How does an antibody grip a surface where long, positively charged arginines and lysines lie among aromatic and aliphatic side chains? This site, on a DUF2835 domain-containing protein from Gammaproteobacteria, spreads that mixture over helix, strands and loops. Covering nonpolar atoms is generally favorable, but any polar group taken out of water needs a new partner.

Target sequence: MLNEVRFGLRISAEEYLRYYRGQARDALVTATDGRKVRFPAAALRRHVTREGISGFFVLRYDNRGKFHSLEREA

Starting antibody Fv: VH: QVQLVQSGAEVKKPGASVKVSCKASGYTFTDYEYHWVRQAPGQGLEWMGYINADDGDTKYNEKFKGKATMTSDTSASTAYMELSSLRSDDTAVYYCARERVFVIDYEDYWGQGTTVTVSS VL: DIVMTQSPSTLSASVGDRVTITCKASQSVSDWLAWYQQKPGKAPKLLISPADTLQSGVPSRFSGSGSGTEFTLTISSLQPDDFATYFCQQSELVPYTFGQGTKLEIK

In silico complex, binder last:
Amino acid sequence: MLNEVRFGLRISAEEYLRYYRGQARDALVTATDGRKVRFPAAALRRHVTREGISGFFVLRYDNRGKFHSLEREA
Amino acid sequence: QVQLVQSGAEVKKPGASVKVSCKASGYTFTDYEYHWVRQAPGQGLEWMGYINADDGDTKYNEKFKGKATMTSDTSASTAYMELSSLRSDDTAVYYCARERVFVIDYEDYWGQGTTVTVSS
Amino acid sequence: DIVMTQSPSTLSASVGDRVTITCKASQSVSDWLAWYQQKPGKAPKLLISPADTLQSGVPSRFSGSGSGTEFTLTISSLQPDDFATYFCQQSELVPYTFGQGTKLEIK
């Protein structure tokens, strides 16, 4: 059984490149419920476009708290 | 209960090596990274590197490449750090710490520290 | 390497005082900043990570704020148990550097 947490993202292409080049392995975001959420930054790569990353996302994780998937929801 | 128990204090001569152990219990060893941090007498904390117990991936502070070697033994639930070519300025307390940032929760836990003294 | 500069290096205060410790990074670390407490002869204890998230079991008189290059640890009303040395650590970029520490002493 997978748990879910949701957050919005708006990252310009320029911001993504600086973040990607020099960043730690993980991304840190604030969920809609206010909690800070950490997940592999590589999970963002499949969602990047020329405009950067923009949208509403659902992150799924297992009962041990391990990352499972990141999918665009809107 | 979560525990990280480190090996006992060591006294070494310059040029020797030492291997410090960090034995985990009370949780799944492979869910964590094991970070090593040193603290010279009267000084602050200095991050040395980590090993990911799941896949064996390591990252080192460049300052300690060639000096420190980090390994783990999943069957013994133990992380290790070996220091080679010891010098007197390697005298310090060496801590291991598990770290995993779960998706929602952030956890750490530290071993009690291992004092390594290098004197001629 | 990202240099973490804490201020002050030593802080004298009384039980009940509000104290503030500052940590400045030489470049942005986003929110990847932790605060640790260390008592003599003991391993460091994580209080806050990332930036403003209080760890389970840590008293609510501790709070963190900041993002990017400047971060603050605040203790709203000092208790006897709070006299210790405090360190910040960034985890944005390897090596994960610590600040030099702030020793909080009884006035």

All structures and binding effects here come from computation, and none is an experimental measurement. Numbering is sequential along each chain. Antibody residues are marked heavy-chain or light-chain, and unmarked residues belong to the target. Each step modifies the current lead, the best design so far.

Heavy-chain Tyr50, in CDR-H2, hydrogen-bonds to the target's Arg25. What does Y50L do?

Prediction: The change is predicted to impair binding. The variant cannot be placed reliably on the target, so its contacts are unknown, though leucine lacks the hydroxyl that probably makes this bond.

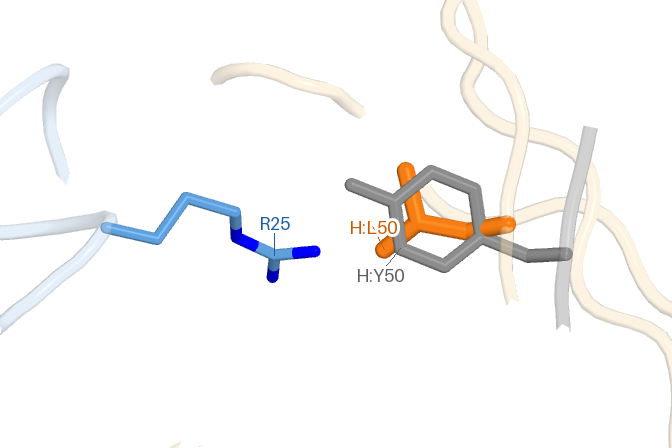
Heavy-chain Y50L beside Arg25, with the old side chain gray, the new one orange and target residues blue. Dashes in these pictures mark polar contacts in a single prediction; the description keeps to bonds found in a majority of the models.

In CDR-H3, heavy-chain Tyr106 rests against Arg38, on a target strand. How does Y106T fare?

Prediction: Predicted affinity decreases. No dependable binding arrangement emerges, but threonine may be too short to replace the ring against arginine.

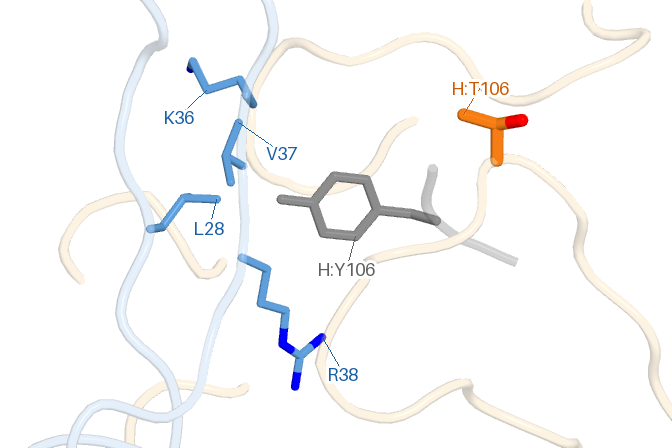
Heavy-chain Y106T, overlaid on the current lead's pose, with Leu28, Lys36, Val37 and Arg38.

Heavy-chain Val103, also in CDR-H3, pairs its backbone with those of Arg38 and Gly65 while touching Leu59, Tyr61 and Phe67. What follows from V103F?

Prediction: It is predicted to be harmful. The modelled complex is uncertain; plausibly, the ring is too bulky for the space valine fills.

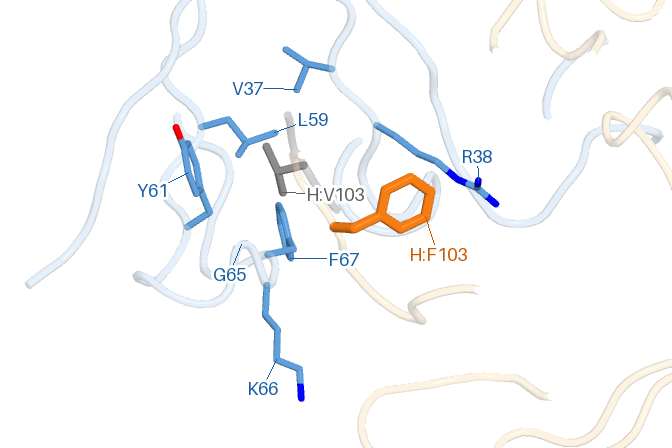
Heavy-chain V103F, overlaid on the current lead's pose, near Arg38, Leu59, Tyr61 and Phe67.

Light-chain Asp31, in CDR-L1, forms a salt bridge with Lys36. What is the effect of D31V?

Prediction: Binding is predicted to weaken. There is no trustworthy structure to inspect, but neutral valine cannot balance the lysine's charge, a likely cost. The starting design remains the current lead.

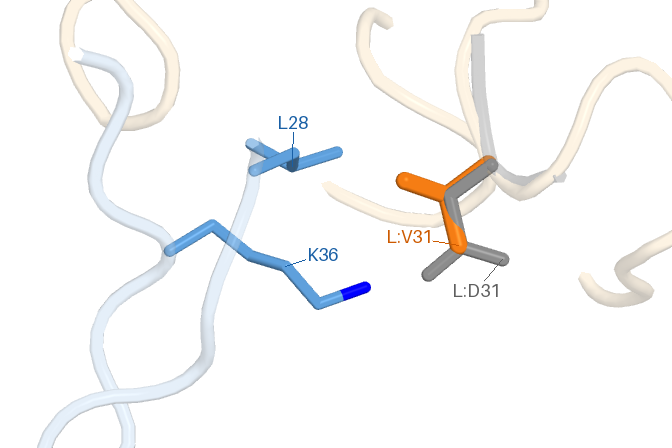
Light-chain D31V, overlaid on the current lead's pose, with Leu28 and Lys36.

Light-chain Glu92, in CDR-L3, only grazes Gln23 and Ala24. How does E92L compare?

Prediction: Predicted affinity increases, and this variant becomes the current lead. The leucine lies against Tyr19 on the target helix, and light-chain Leu93 gains contact with Ala24. A nonpolar side chain probably suits this aromatic surface better than an unpaired carboxylate.

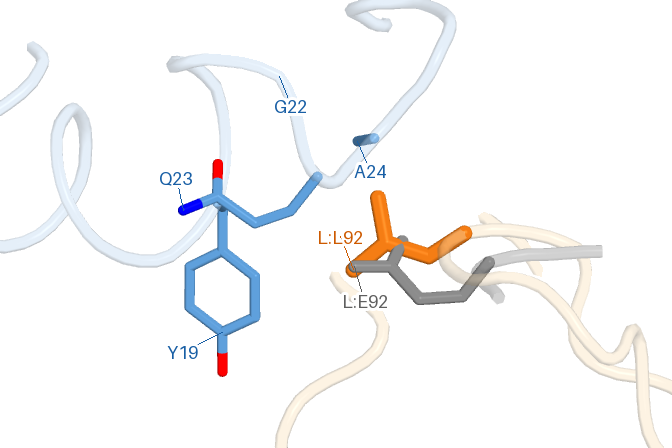
Light-chain E92L with Tyr19, Gly22, Gln23 and Ala24.

Heavy-chain Phe102, in CDR-H3, leans on the target loop at Arg64 and Gly65. What happens with F102S?

Prediction: The change is predicted to improve binding greatly and is carried forward. The backbones of heavy-chain Ser102 and heavy-chain Asp105 now hydrogen-bond to Arg38. Heavy-chain Val103 gains contact with Val37, whose backbone bonds to heavy-chain Tyr106, although heavy-chain Ile104 loses touch with it. Removing the ring may let the whole loop settle against the strand.

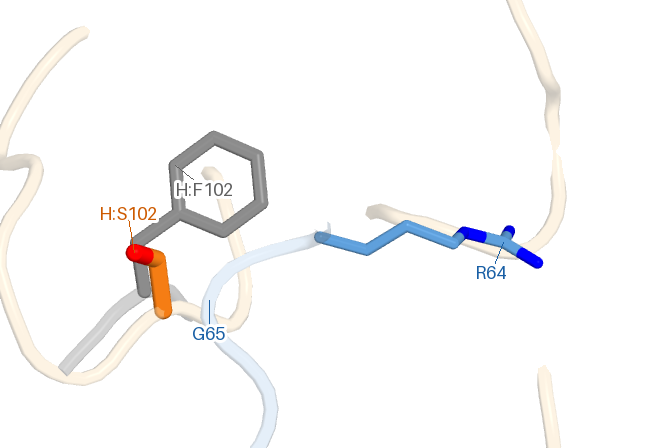
Heavy-chain F102S with Arg64 and Gly65.

Heavy-chain Glu99 forms a salt bridge with Arg38. Heavy-chain Tyr106 now contacts Leu28, Lys36 and Arg38 and bonds to the backbone of Lys36 and Val37, while light-chain Tyr96 brushes Arg25. What comes of heavy-chain E99N+Y106H with light-chain Y96M?

Prediction: Together they are predicted to be harmful. Asparagine finds no lasting partner, histidine gives up Leu28 and Val37, and methionine stays marginal at Arg25. The lost charge pair and smaller ring are plausible causes, but their effects cannot be separated.

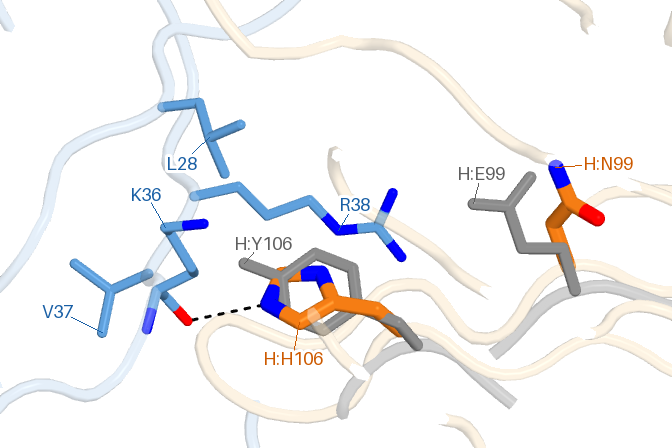
Heavy-chain E99N+Y106H with Leu28, Lys36, Val37 and Arg38.

In CDR-H2, heavy-chain Asp54 pairs its charge with Lys66. What does D54W do?

Prediction: Predicted affinity falls. Tryptophan makes no persistent target contact, so the salt bridge appears to be surrendered for nothing.

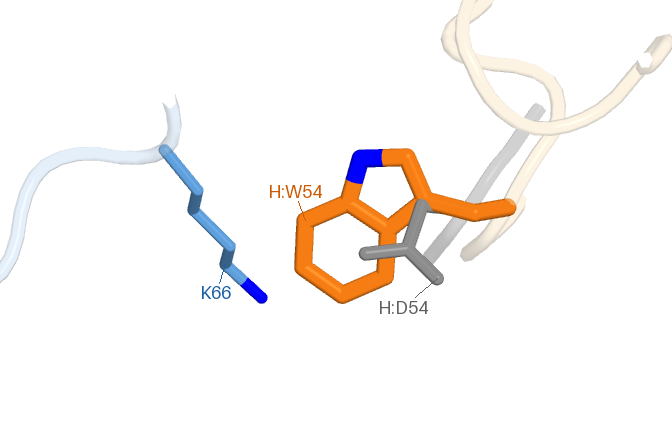
Heavy-chain D54W with Lys66.

Heavy-chain Ser102 bonds through its backbone to Arg38. Light-chain Trp32, in CDR-L1, covers Asp26, Ala27, Leu28 and Arg38, and light-chain Leu92 touches Tyr19 and Ala24. How does heavy-chain S102L with light-chain W32Y+L92Y fare?

Prediction: Predicted affinity decreases sharply. The antibody shifts, with heavy-chain Leu102 against Gly65, light-chain Tyr32 bonded to the backbone of Asp26 and Leu28, and light-chain Tyr92 against Arg18. Despite new contacts at Lys66 and Pro40, CDR-H3 loses backbone bonds to Arg38 and Gly65 and contact with Phe67. Renewed bulk at heavy-chain position 102 may contribute, but is not tested alone here.

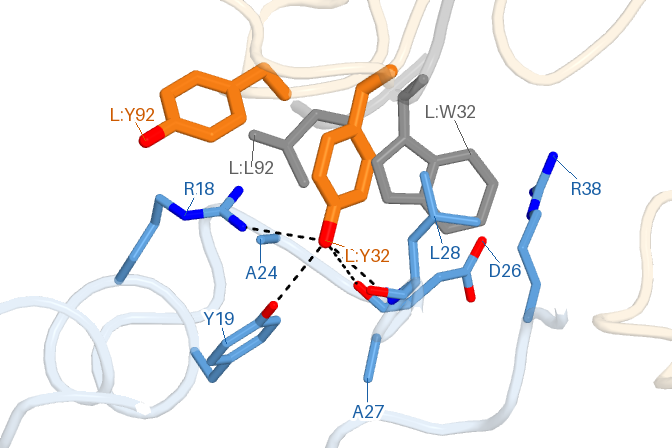
Light-chain W32Y+L92Y with Arg18, Tyr19, Asp26, Leu28 and Arg38.

What about light-chain W32Y alone, replacing the indole that spans Asp26, Ala27, Leu28 and Arg38?

Prediction: It is predicted to impair binding, though less than the combination. Tyrosine bonds to the backbone of Asp26 and Leu28 but no longer reaches Arg38, and heavy-chain Tyr106 loses its bond to Val37. Broad coverage seems worth more here than added hydrogen bonds.

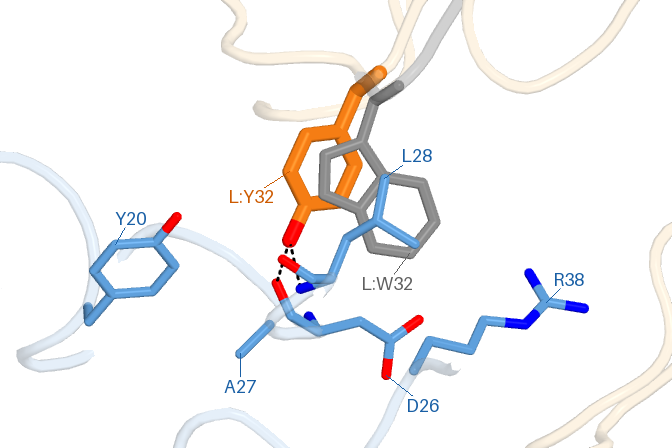
Light-chain W32Y with Tyr20, Asp26, Ala27, Leu28 and Arg38.

Heavy-chain Asp31, in CDR-H1, forms a salt bridge with Arg64. Heavy-chain Val103 sits among Val37, Leu59, Tyr61 and Phe67, and heavy-chain Ile104 touches Tyr61. What results from D31G+V103I+I104T?

Prediction: The set is predicted to be harmful. Glycine has no stable contact, isoleucine keeps valine's partners except Val37, and threonine touches Val37 instead of Tyr61. The missing salt bridge could matter, but no change is isolated.

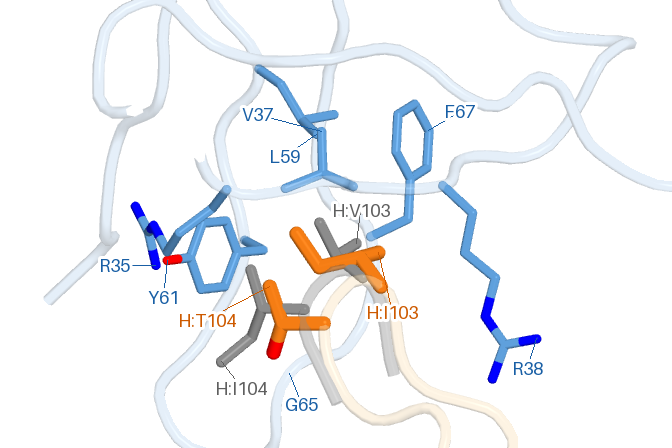
Heavy-chain V103I+I104T with Val37, Leu59, Tyr61 and Phe67.

With heavy-chain Val103 in that same nonpolar cluster, what is the effect of V103Y?

Prediction: This is predicted to impair binding severely. Its backbone bonds survive, but the ring leaves Val37, Leu59 and Tyr61, lying instead along Arg38, Phe39, Pro40, Lys66 and Phe67. Heavy-chain Asp105 also loses its bond to Arg38. As with phenylalanine, an aromatic side chain seems too large for valine's place.

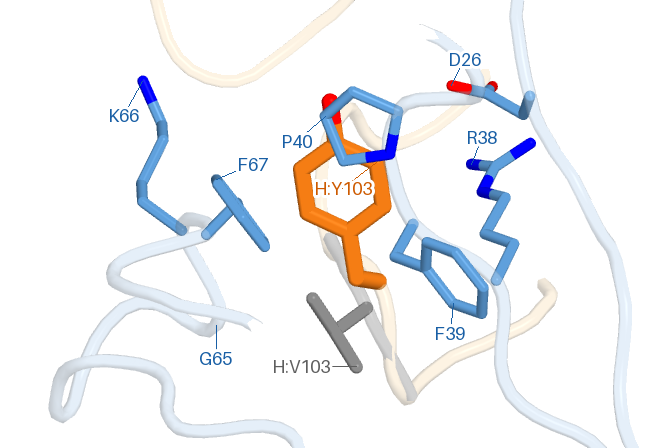
Heavy-chain V103Y with Arg38, Phe39, Pro40, Lys66 and Phe67.

Heavy-chain Glu99 pairs with Arg38, light-chain Ser28 skims Tyr19, and light-chain Leu93 contacts Tyr19, Gln23 and Ala24. How does heavy-chain E99Y with light-chain S28W+L93Q compare?

Prediction: Predicted affinity drops steeply. Tryptophan settles on Tyr19, but light-chain Leu92 loses that contact and glutamine scarcely reaches Gln23. The new tyrosine has no steady partner, and heavy-chain Asp105 releases Arg38. Disturbing both the charge pair and the leucine patch probably adds up, in unknown shares.

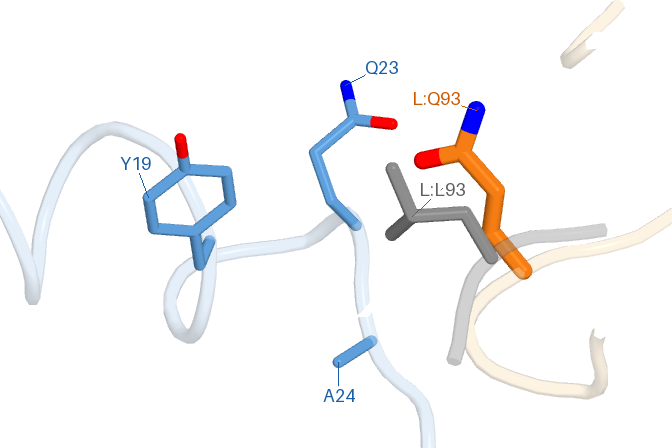
Light-chain L93Q with Tyr19, Gln23 and Ala24.

Heavy-chain Tyr106 lies across Leu28, Lys36 and Arg38 while bonding to the strand's backbone. What does Y106I do?

Prediction: The change is predicted to be harmful. Isoleucine retains only Arg38. Nearby residues gain some packing, but Arg38 loses its bonds to heavy-chain Glu99 and heavy-chain Arg100. Like threonine, isoleucine presumably lacks tyrosine's combination of a flat ring and a far-reaching hydroxyl.

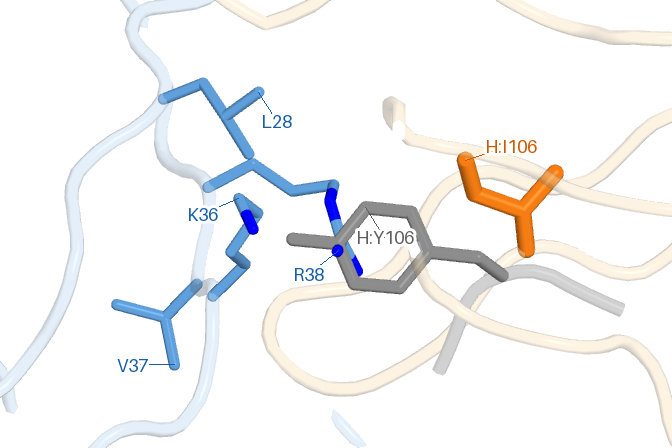
Heavy-chain Y106I with Leu28, Lys36, Val37 and Arg38.

Heavy-chain Glu33, in CDR-H1, forms a salt bridge with Arg25, heavy-chain Arg100 bonds through its backbone to Arg38, and heavy-chain Ile104 touches Tyr61. What follows from E33Y+R100Y+I104Q?

Prediction: The combination is predicted to be helpful and becomes the current lead. Heavy-chain Tyr33 lies against Arg25, which gains a salt bridge with heavy-chain Glu99. Heavy-chain Tyr100 keeps the Arg38 bond, bonds to the Arg64 backbone and rests on Lys66, while heavy-chain Gln104 hydrogen-bonds to Arg35. Losses include the bond from heavy-chain Tyr50 to Arg25 and the contact of heavy-chain Val103 with Phe67. Fuller engagement of the basic residues may outweigh these, but no single change can be credited.

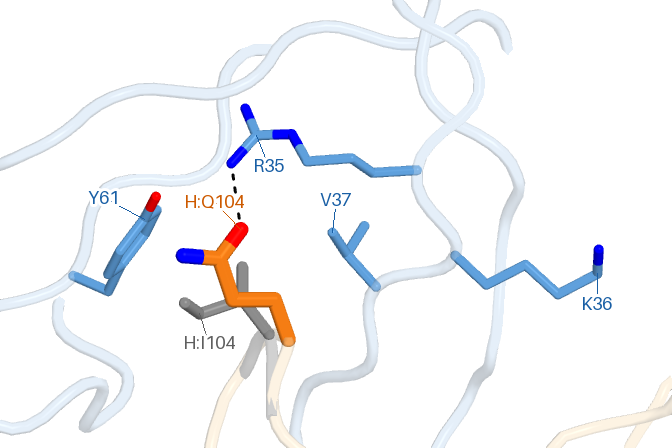
Heavy-chain I104Q with Arg35, Lys36, Val37 and Tyr61.

The best design overall combines heavy-chain E33Y+R100Y+F102S+I104Q with light-chain E92L. Its interface is modelled with confidence, and it is predicted to bind far better than the start.

Its sequence: VH: QVQLVQSGAEVKKPGASVKVSCKASGYTFTDYYYHWVRQAPGQGLEWMGYINADDGDTKYNEKFKGKATMTSDTSASTAYMELSSLRSDDTAVYYCAREYVSVQDYEDYWGQGTTVTVSS VL: DIVMTQSPSTLSASVGDRVTITCKASQSVSDWLAWYQQKPGKAPKLLISPADTLQSGVPSRFSGSGSGTEFTLTISSLQPDDFATYFCQQSLLVPYTFGQGTKLEIK

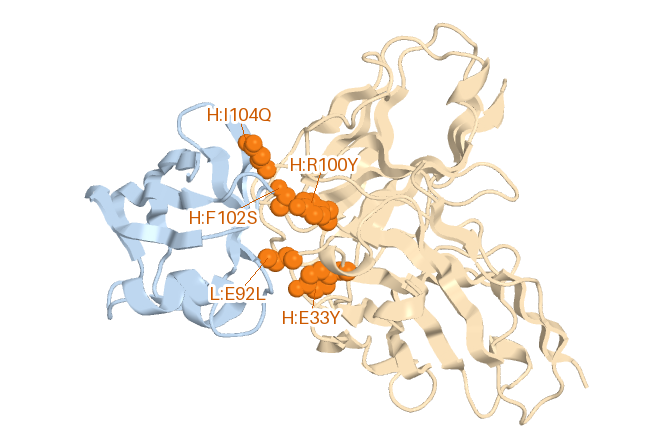
The whole final complex, with the target pale blue, the antibody pale orange and side chains that differ from the start as orange spheres.

The predictions favor a CDR-H3 that lays its backbone against Arg38, with a small serine at heavy-chain 102, a compact valine at heavy-chain 103 facing Val37, Leu59 and Tyr61, and tyrosine at heavy-chain 106 along the strand. They also favor broad tryptophan at light-chain 32 and nonpolar leucines at light-chain 92 and 93 over Tyr19. Acidic partners are preferred at heavy-chain 54 and light-chain 31, and probably at heavy-chain 31 and 99, which change only in combinations. Tyrosines at heavy-chain 33 and 100 with glutamine at heavy-chain 104 are supported as a group. The predictions argue against bulk at heavy-chain 102, aromatics at heavy-chain 103, smaller replacements for the rings beside Arg38, and removing a salt bridge without supplying another partner.